Interviewer: What is the target, and where does the binder meet it?

Designer: It is a winged helix-turn-helix transcriptional regulator from Deferribacterales, or possibly one domain of it. The binder, an antibody Fv, covers a patch of helices and adjoining loops. Every structure and binding outcome here comes from computation rather than experiment.

Interviewer: The target sequence is: MNIYDIYAEKLKVLGHPIRLQLVHGLSKKECNVTKISEMMSIPQAIISRHLSLLKNAGIVEGERDKNVICYKVIDEKIRKIVDILMEEEE

The starting design is: VH: QVQLVQSGAEVKKPGASVKVSCKAFGYTFTSSMIHWVRQAPGQGLEWVGWINADNGKTNYAQKFQGRVTMTRDTSISTAYMELSRLRSDDTAVYYCARSSGGTWFLDIWGQGTMVTVSS VL: DIQMTQSPSSVSASVGDRVTIACRASESIGIFLNWYQQRPGKAPQLLIYAADSLQSGVPSRFSGSGSGTDFTLTINSLQPEDFATYYCQQYENLPATFGGGTKLEIK

Modelled complex:
């Protein structure tokens, strides 16, 4: 799989309002499903489904920290793209 | 350019109600949660609650349940906090502040609205 | 509710000093702690989120550390504009409680 195939798939997966918001929040260390569900007012099951899609695309990874799974953004290029998209003018 | 602008100072008698407005500029209002935080003169910060600007869901600190109502009007990018049955110990500066992107940190604050409750 | 205890309640220091402010939570809050600066007569401003992450535009002389129940804000090489009150806030659970504040006075 060449680099164009890899990042085309990642961008396709990122191209959803919930998943974009998840990646942005995770880049700010908002890491567990229960807290994210509360912050976004979206049911945990829906959040978990979207996190699965991001994980399968290699954008995020879940890591068990005691009693919770904490997610983080592992693709630094995707993180930088989301940072650029979310910049606000001063 | 990103800012929250609040309504002006209010003087109220005990038992009355007050409604403070908070208008958002320079960002997509519905992408945010609007929190309300108050500060009595010479005192610290006290969280009152939040409203999701998109869907209107609210969460209030237990201390204010039954007396506070938070609303918003997305057509004018404005959030409101109404506090009823005012007491003298409700005298405070009331701030609105936003959090966004699924976050809970308050990165933009309004200038504050002084509410004075006196006989 | 999670209680947040700040210490000291006030501190006097000179320009150029290093100042450390502590914040303790009544139960573990992980890294879910923010620091705010409030200058006299002004609204609070976010300094640090997630215990140690510096908000955009905040000078690098500010730093945060800690996890669990014990957290620290450090100001290196104190400047005149740092005269303010500093608040921690937990956001692990609602209500998102604040510490009582630490007033920094410049000698």
């Amino acid at each position: 799989m060449n680099i164009y195939d890899i990042y085309a798939e990642k961008l396709k997966v990122l191209g959803h309002p919930i998943r974009l918001q998840l990646v942005h929040g995770l880049s700010k260390k908002e890491c567990n499903v229960t807290k994210i569900s509360e912050m976004m007012s979206i049911p945990q099951a829906i959040i978990s489904r979207h996190l699965s899609l991001l994980k399968n695309a290699g954008i995020v990874e879940g890591e068990r920290d005691k009693n919770v799974i904490c997610y983080k953004v592992i693709d630094e290029k995707i993180r930088k793209i989301v940072d650029i998209l979310m910049e606000e003018e001063e | 350019q990103v800012q929250l602008v609040q309504s002006g100072a209010e003087v109220k008698k005990p038992g009355a109600s007050v409604k403070v407005s908070c208008k958002a500029f320079g960002y997509t209002f519905t992408s945010s949660m609007i929190h309300w935080v108050r500060q009595a003169p010479g005192q610290g910060l006290e969280w009152v609650g939040w409203i999701n600007a998109d869907n209107g869901k609210t969460n209030y600190a237990q201390k204010f349940q039954g007396r506070v109502t938070m609303t918003r009007d997305t057509s004018i990018s404005t959030a409101y906090m109404e506090l009823s049955r005012l007491r003298s110990d409700d005298t405070a500066v009331y701030y609105c502040a936003r959090s966004s992107g699924g976050t809970w940190f308050l990165d933009i604050w309004g200038q504050g609205t002084m509410v004075t409750v006196s006989s | 509710d999670i209680q947040m205890t700040q210490s000291p309640s006030s501190v006097s220091a000179s320009v150029g000093d290093r100042v450390t402010i502590a914040c303790r939570a009544s139960e573990s809050i992980g890294i879910f702690l923010n620091w705010y600066q409030q200058r006299p007569g002004k609204a609070p401003q976010l300094l640090i989120y997630a215990a140690d992450s510096l908000q955009s535009g905040v000078p690098s002389r500010f730093s945060g550390s800690g996890s669990g129940t014990d957290f620290t804000l450090t100001i290196n090489s104190l400047q005149p504009e740092d005269f303010a009150t500093y608040y921690c806030q937990q956001y692990e659970n609602l209500p998102a409680t604040f510490g009582g504040g630490t007033k920094l006075e410049i000698k």

How do they fit together?

Designer: HC and LC mark the binder's heavy and light chains, and residues with neither label are the target's. Numbering is sequential along each chain. In CDR-H3, HC R98 forms a salt bridge with E88, HC W104 rests against M39, and HC F105 lies on K28. The light chain surrounds K29 and reaches E30 and K35. Each trial is compared with the incumbent, the best design so far.

Interviewer: Does W to R at HC position 104, with Y to W at LC position 91, tend to improve or spoil binding?

Designer: The pair is predicted to spoil it badly. In the incumbent, both CDR3 aromatics touch M39, and LC Y91 hydrogen bonds to E30. The variant cannot be placed reliably on the target. Disturbing the cover over the methionine may be the cause, but neither replacement is isolated.

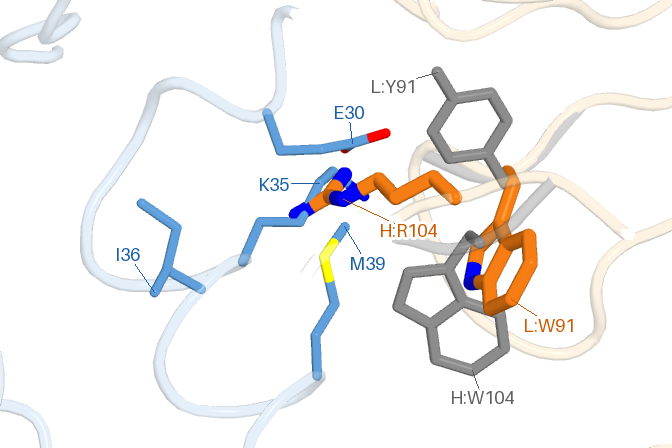
HC W104 to R and LC Y91 to W are overlaid on the earlier pose near E30, K35, I36 and M39, with old side chains gray, new ones orange and target residues blue. Dashes in these pictures mark polar contacts in a single prediction; the discussion ignores those that don't recur across predictions.

Interviewer: Should I expect R to K at HC position 98 to boost binding?

Designer: No, expect a decline. The arginine pairs with E88, while the lysine variant has no dependable pose. Both are positive, so arginine's reach or its forked hydrogen-bonding tip probably matters.

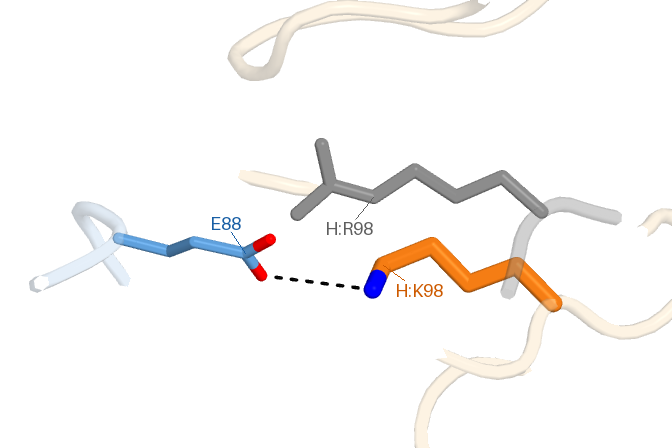
HC R98 to K is shown with target E88.

Interviewer: Would R to N at HC position 98, with E to W at LC position 92, be a gain or a loss?

Designer: A large predicted loss, with no clear binding geometry. Short, neutral asparagine cannot make the salt bridge to E88. LC E92 holds K35 through its backbone, and the tryptophan's share of the damage is unknown.

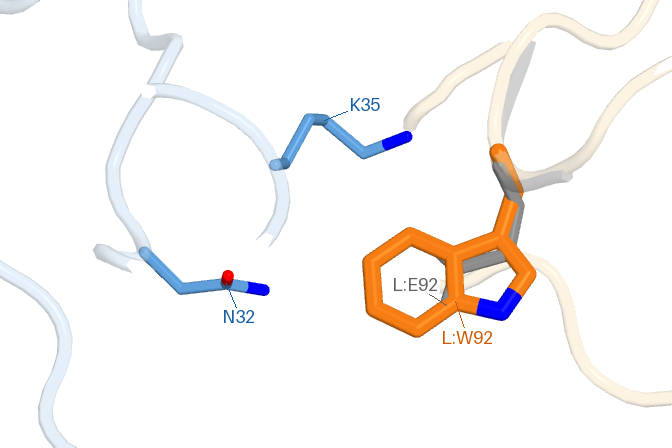
LC E92 to W is overlaid on the earlier pose near target N32 and K35.

Interviewer: Does M to I at HC position 33 reduce binding?

Designer: No, predicted binding holds. This CDR-H1 methionine only grazes M39. Isoleucine sits more closely against it, and LC E92 gains a salt bridge to K35, but these contacts bring no clear benefit. The incumbent stays.

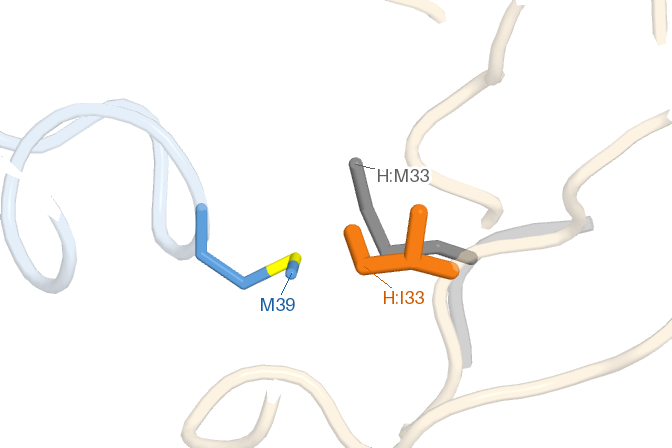
HC M33 to I is shown with target M39.

Interviewer: Is D to R at LC position 52 likely to improve or spoil binding?

Designer: It is predicted to spoil it severely. This CDR-L2 aspartate forms a salt bridge with K29, and with arginine the complex becomes uncertain. Facing a lysine with another positive charge presumably turns attraction into repulsion.

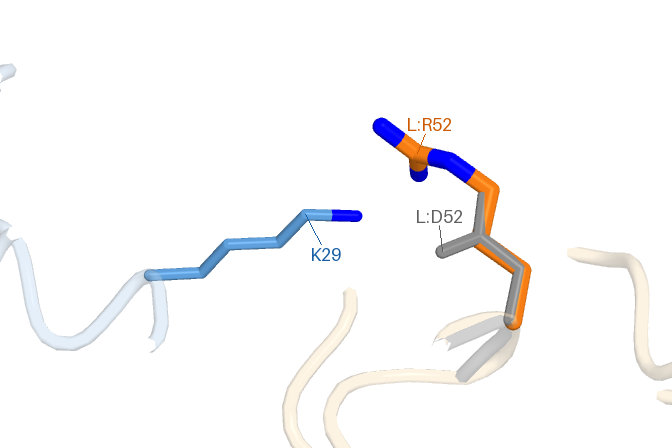
LC D52 to R is overlaid on the earlier pose beside target K29.

Interviewer: Should I expect a boost from G to R at HC position 101?

Designer: No, a decline is predicted. This CDR-H3 glycine makes a backbone-to-backbone hydrogen bond with G25. The arginine variant lacks a trustworthy pose, so I can only infer that a long, charged side chain fits poorly here.

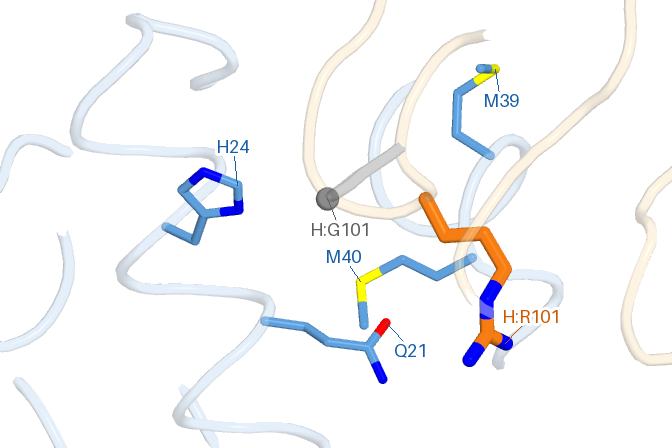
HC G101 to R is shown among target Q21, H24, M39 and M40.

Interviewer: Would S to H at HC position 100, with G to L at HC position 101, be a gain or a loss?

Designer: A predicted gain, and both enter the incumbent. The serine has no stable partner, whereas histidine leans on H24. Leucine trades the glycine's bond to G25 for packing against Q21. CDR-H2 also engages: HC W50 meets M39, HC N52 hydrogen bonds to the M39 backbone, and HC N55 to S41, though LC F32 leaves K35. Broader coverage plausibly helps, with the credit belonging to the pair.

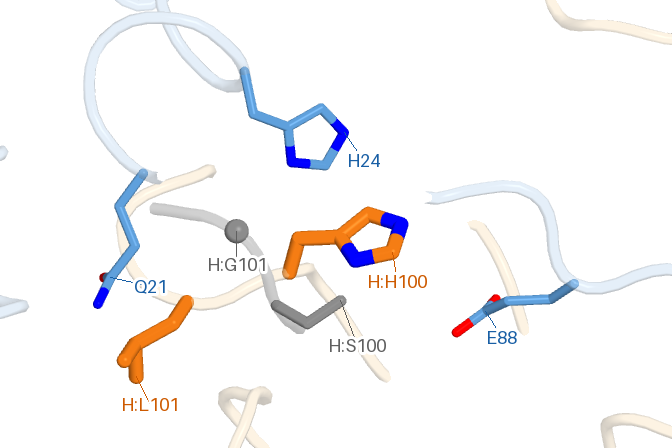
HC S100 to H and HC G101 to L are shown with target Q21, H24 and E88.

Interviewer: Does M to L at HC position 33 reduce binding?

Designer: No, modelled binding holds, and the incumbent stays. The methionine now rests on M39, which leucine just brushes. Hydrogen bonds from HC K57 to the E38 backbone and from the LC E92 backbone to K35 disappear at no evident cost.

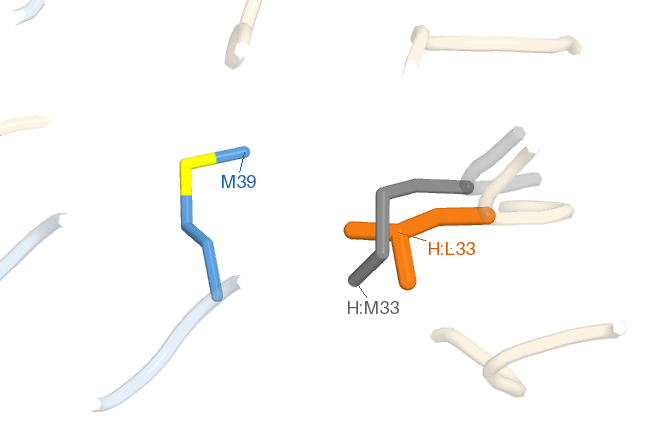
HC M33 to L is shown with target M39.

Interviewer: Do D to K at LC position 52 and Y to N at LC position 91 improve or spoil binding?

Designer: They are expected to spoil it greatly. The incumbent residues supply the K29 salt bridge and a backbone hydrogen bond to K35, and the variant finds no reliable placement. Charge reversal is again a suspect, though losing the aromatic ring may contribute.

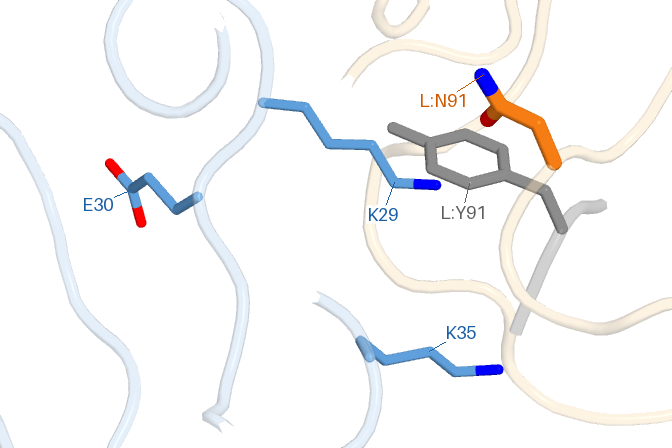
LC Y91 to N is shown with target K29, E30 and K35.

Interviewer: Should I expect F to D at HC position 105 to boost binding?

Designer: Yes, a large boost is predicted, making this the incumbent. Phenylalanine simply lies along K28. Aspartate keeps that contact and adds a salt bridge, while HC Y27 settles against E88. A polar side chain probably suits the lysine's charged tip better than a hydrophobic ring does.

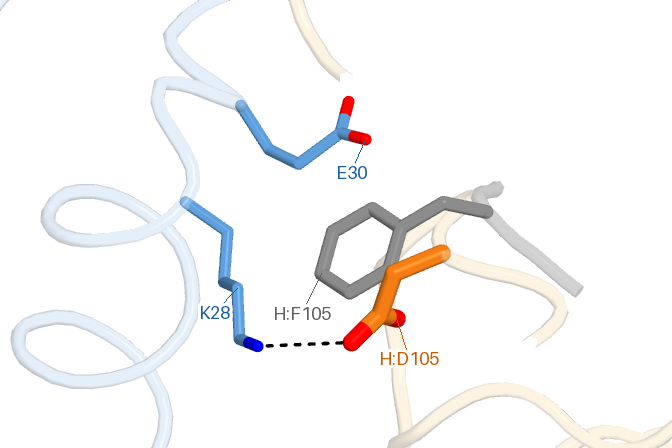
HC F105 to D is shown with target K28 and E30.

Interviewer: Would Y to I at LC position 49, with Y to R at LC position 91, be a gain or a loss?

Designer: A heavy predicted loss. LC Y49, a framework residue, lies against K28, and the LC Y91 backbone bonds to K35. The variant's pose is unresolved. Removing two rings and adding positive charge near several lysines could each hurt.

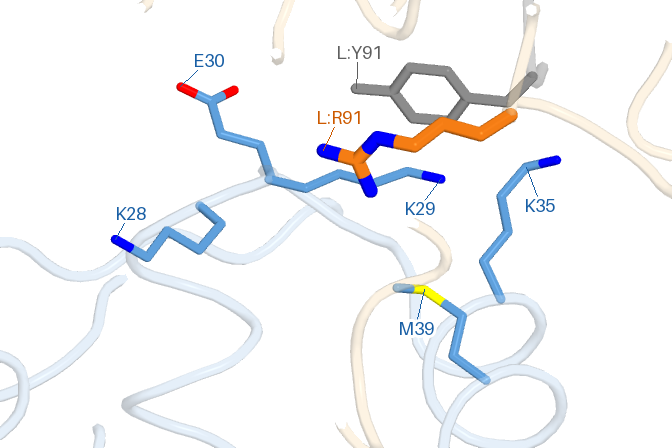
LC Y91 to R is shown among target K28, K29, E30, K35 and M39.

Interviewer: Does M to R at HC position 33 reduce binding?

Designer: Yes, it reduces predicted binding. Arginine still touches M39, but HC W50 and HC N52 lose their hold on that residue, and HC Y27 leaves E88. New contacts of HC L101 with Q21 and LC F32 with K35 apparently fail to compensate. Since isoleucine and leucine are tolerated, this position seems to prefer a nonpolar side chain.

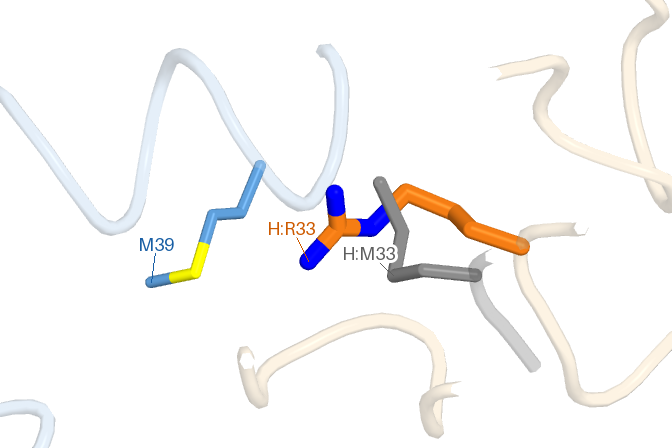
HC M33 to R is shown with target M39.

Interviewer: Do N to K at HC position 55 and D to Q at HC position 105 tend to improve or spoil binding?

Designer: They are predicted to improve it, and both carry forward. In CDR-H2, the asparagine by now only skims M40 and S41, whereas lysine packs against S41, joined by HC K57. Glutamine stays on K28 without the salt bridge, and the contacts of HC Y27 with E88 and LC Y91 with K35 lapse. Neither replacement can claim the gain alone, but that bridge appears dispensable in this combination.

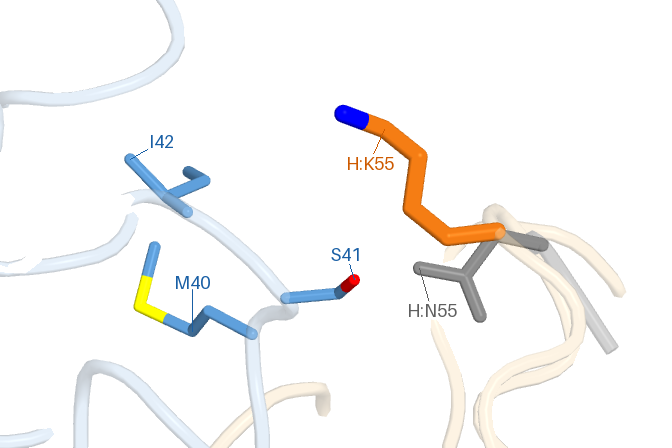
HC N55 to K is shown with target M40, S41 and I42.

Interviewer: Should I expect a boost from G to M at HC position 102 with Q to F at HC position 105?

Designer: No, expect a steep decline. The CDR-H3 glycine hardly meets the target, while methionine reaches Q21, L22, G25, I36 and M40. Yet HC W50 comes off E38 and M39, and HC T103 off E30, so the bulk may displace its neighbours. Phenylalanine keeps the K28 contact but gives up polarity, which may also cost something.

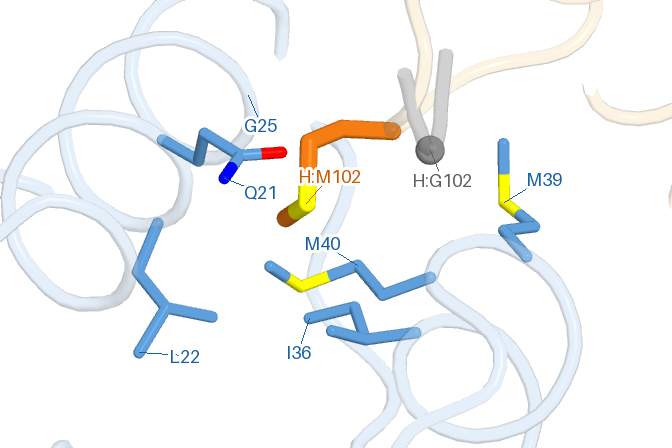
HC G102 to M is shown among target Q21, L22, G25, I36, M39 and M40.

Interviewer: Would L to F at HC position 101, with F to I at LC position 32, be a gain or a loss?

Designer: A predicted loss. The new phenylalanine sits against Q21, which the incumbent's leucine only brushes. In CDR-L1, both old and new residues make glancing contact around K29. HC T103 gains K28 and LC Y91 regains K35, so the contacts do not explain the decline.

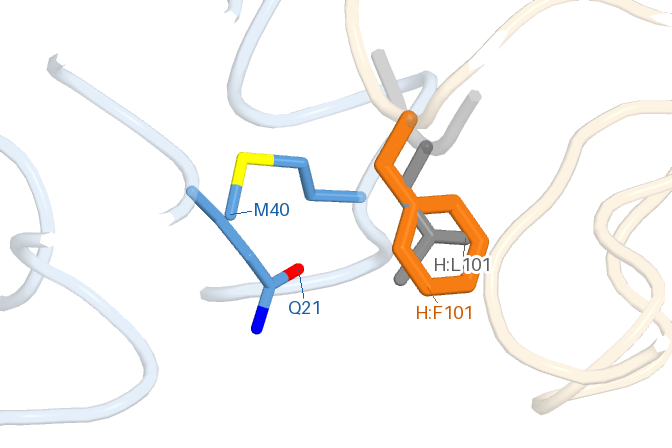
HC L101 to F is shown with target Q21 and M40.

Interviewer: Does W to H at HC position 50, with N to M at HC position 52, reduce binding?

Designer: Yes, computed binding falls sharply. Tryptophan covers E38 and M39, while the smaller histidine keeps no lasting contact. Methionine touches M39 but cannot reproduce asparagine's hydrogen bonds to the M39 and M40 backbone. HC K55 and HC K57 also release S41, and LC E92 loses its salt bridge to K35. Together, the replacements seem to loosen all of CDR-H2.

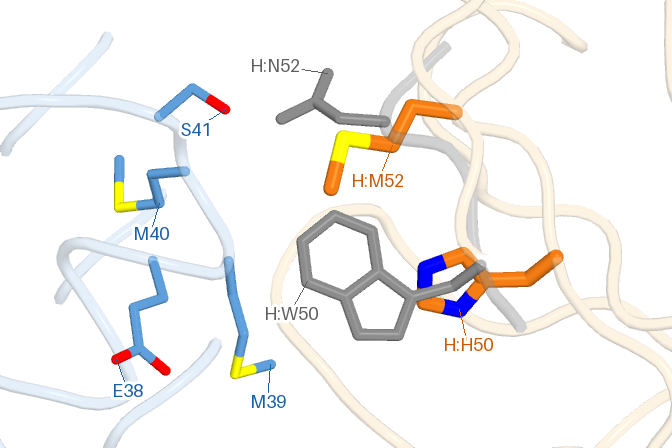
HC W50 to H and HC N52 to M are shown with target E38, M39, M40 and S41.

Interviewer: Does E to D at LC position 92 tend to improve or spoil binding?

Designer: It is predicted to do neither, so the incumbent stays. Either acid gives this CDR-L3 position a backbone hydrogen bond and a salt bridge with K35. The flexible lysine probably accommodates the shorter side chain.

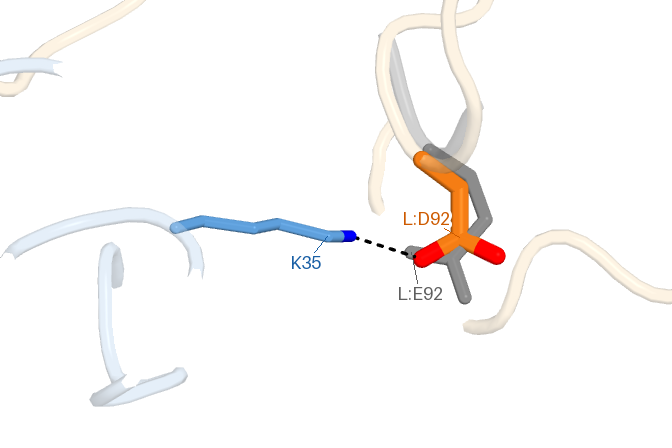
LC E92 to D is shown with target K35.

Interviewer: Should I expect L to E at HC position 101, with G to A at HC position 102, to boost binding?

Designer: No, expect a large decline. Both new residues press against M40, which the old ones only graze, and HC K55 gains a hydrogen bond to its backbone. Added contacts do not account for a loss. Perhaps glutamate is costly to bury beside methionine, or the loop needs glycine's flexibility.

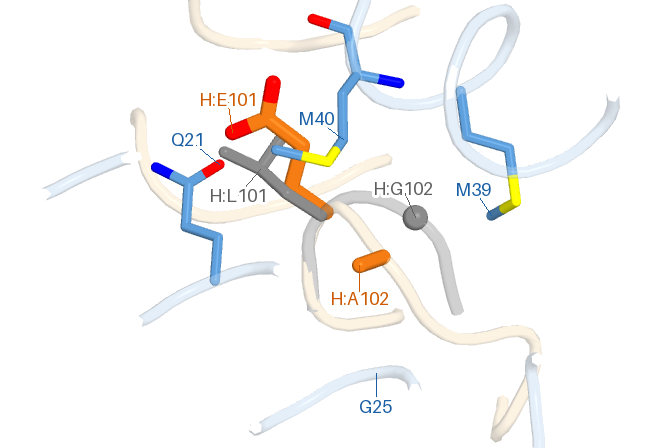
HC L101 to E and HC G102 to A are shown with target Q21, G25, M39 and M40.

Interviewer: Which design comes out best overall?

Designer: The one carrying HC K55, HC H100, HC L101 and HC Q105, with the light chain unchanged. It is predicted to bind far better than the start, with a confidently modelled interface.

Its sequence is: VH: QVQLVQSGAEVKKPGASVKVSCKAFGYTFTSSMIHWVRQAPGQGLEWVGWINADKGKTNYAQKFQGRVTMTRDTSISTAYMELSRLRSDDTAVYYCARSHLGTWQLDIWGQGTMVTVSS VL: DIQMTQSPSSVSASVGDRVTIACRASESIGIFLNWYQQRPGKAPQLLIYAADSLQSGVPSRFSGSGSGTDFTLTINSLQPEDFATYYCQQYENLPATFGGGTKLEIK

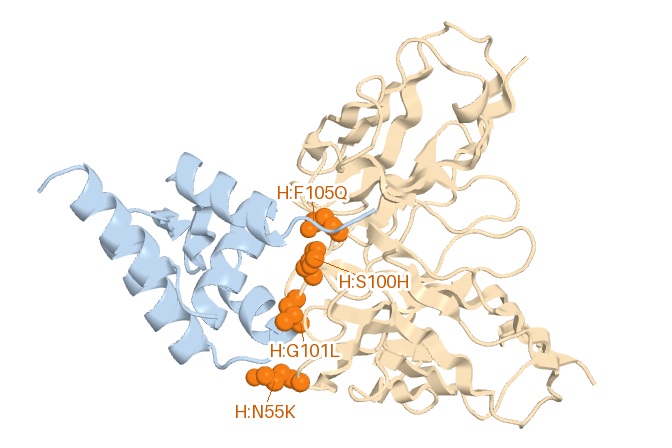
The whole final complex is shown with the target pale blue, the binder pale orange and the side chains that differ from the start as orange spheres.

Interviewer: What does this target want from a binder?

Designer: The predictions favor matching its exposed charges: arginine at HC 98 for E88, aspartate at LC 52 for K29, and either acid at LC 92 for K35. Beside K28, they prefer a polar residue at HC 105, which need not be charged.

Around M39, they favor a nonpolar side chain at HC 33. Paired replacements, which are less conclusive, support keeping HC W50 and HC W104 over that methionine, HC N52 for the target's backbone, and the tyrosines at LC 49 and LC 91. With the same caution, they favor HC H100 and HC L101 along the helix bearing Q21 and H24, HC K55 against S41, and glycine at HC 102.

They argue against positive charge facing K29, arginine at HC 33 or HC 101, and even a conservative lysine at HC 98. They also warn against adding bulk merely to gain contacts, since residues that touch more of this target can come with weaker predicted binding.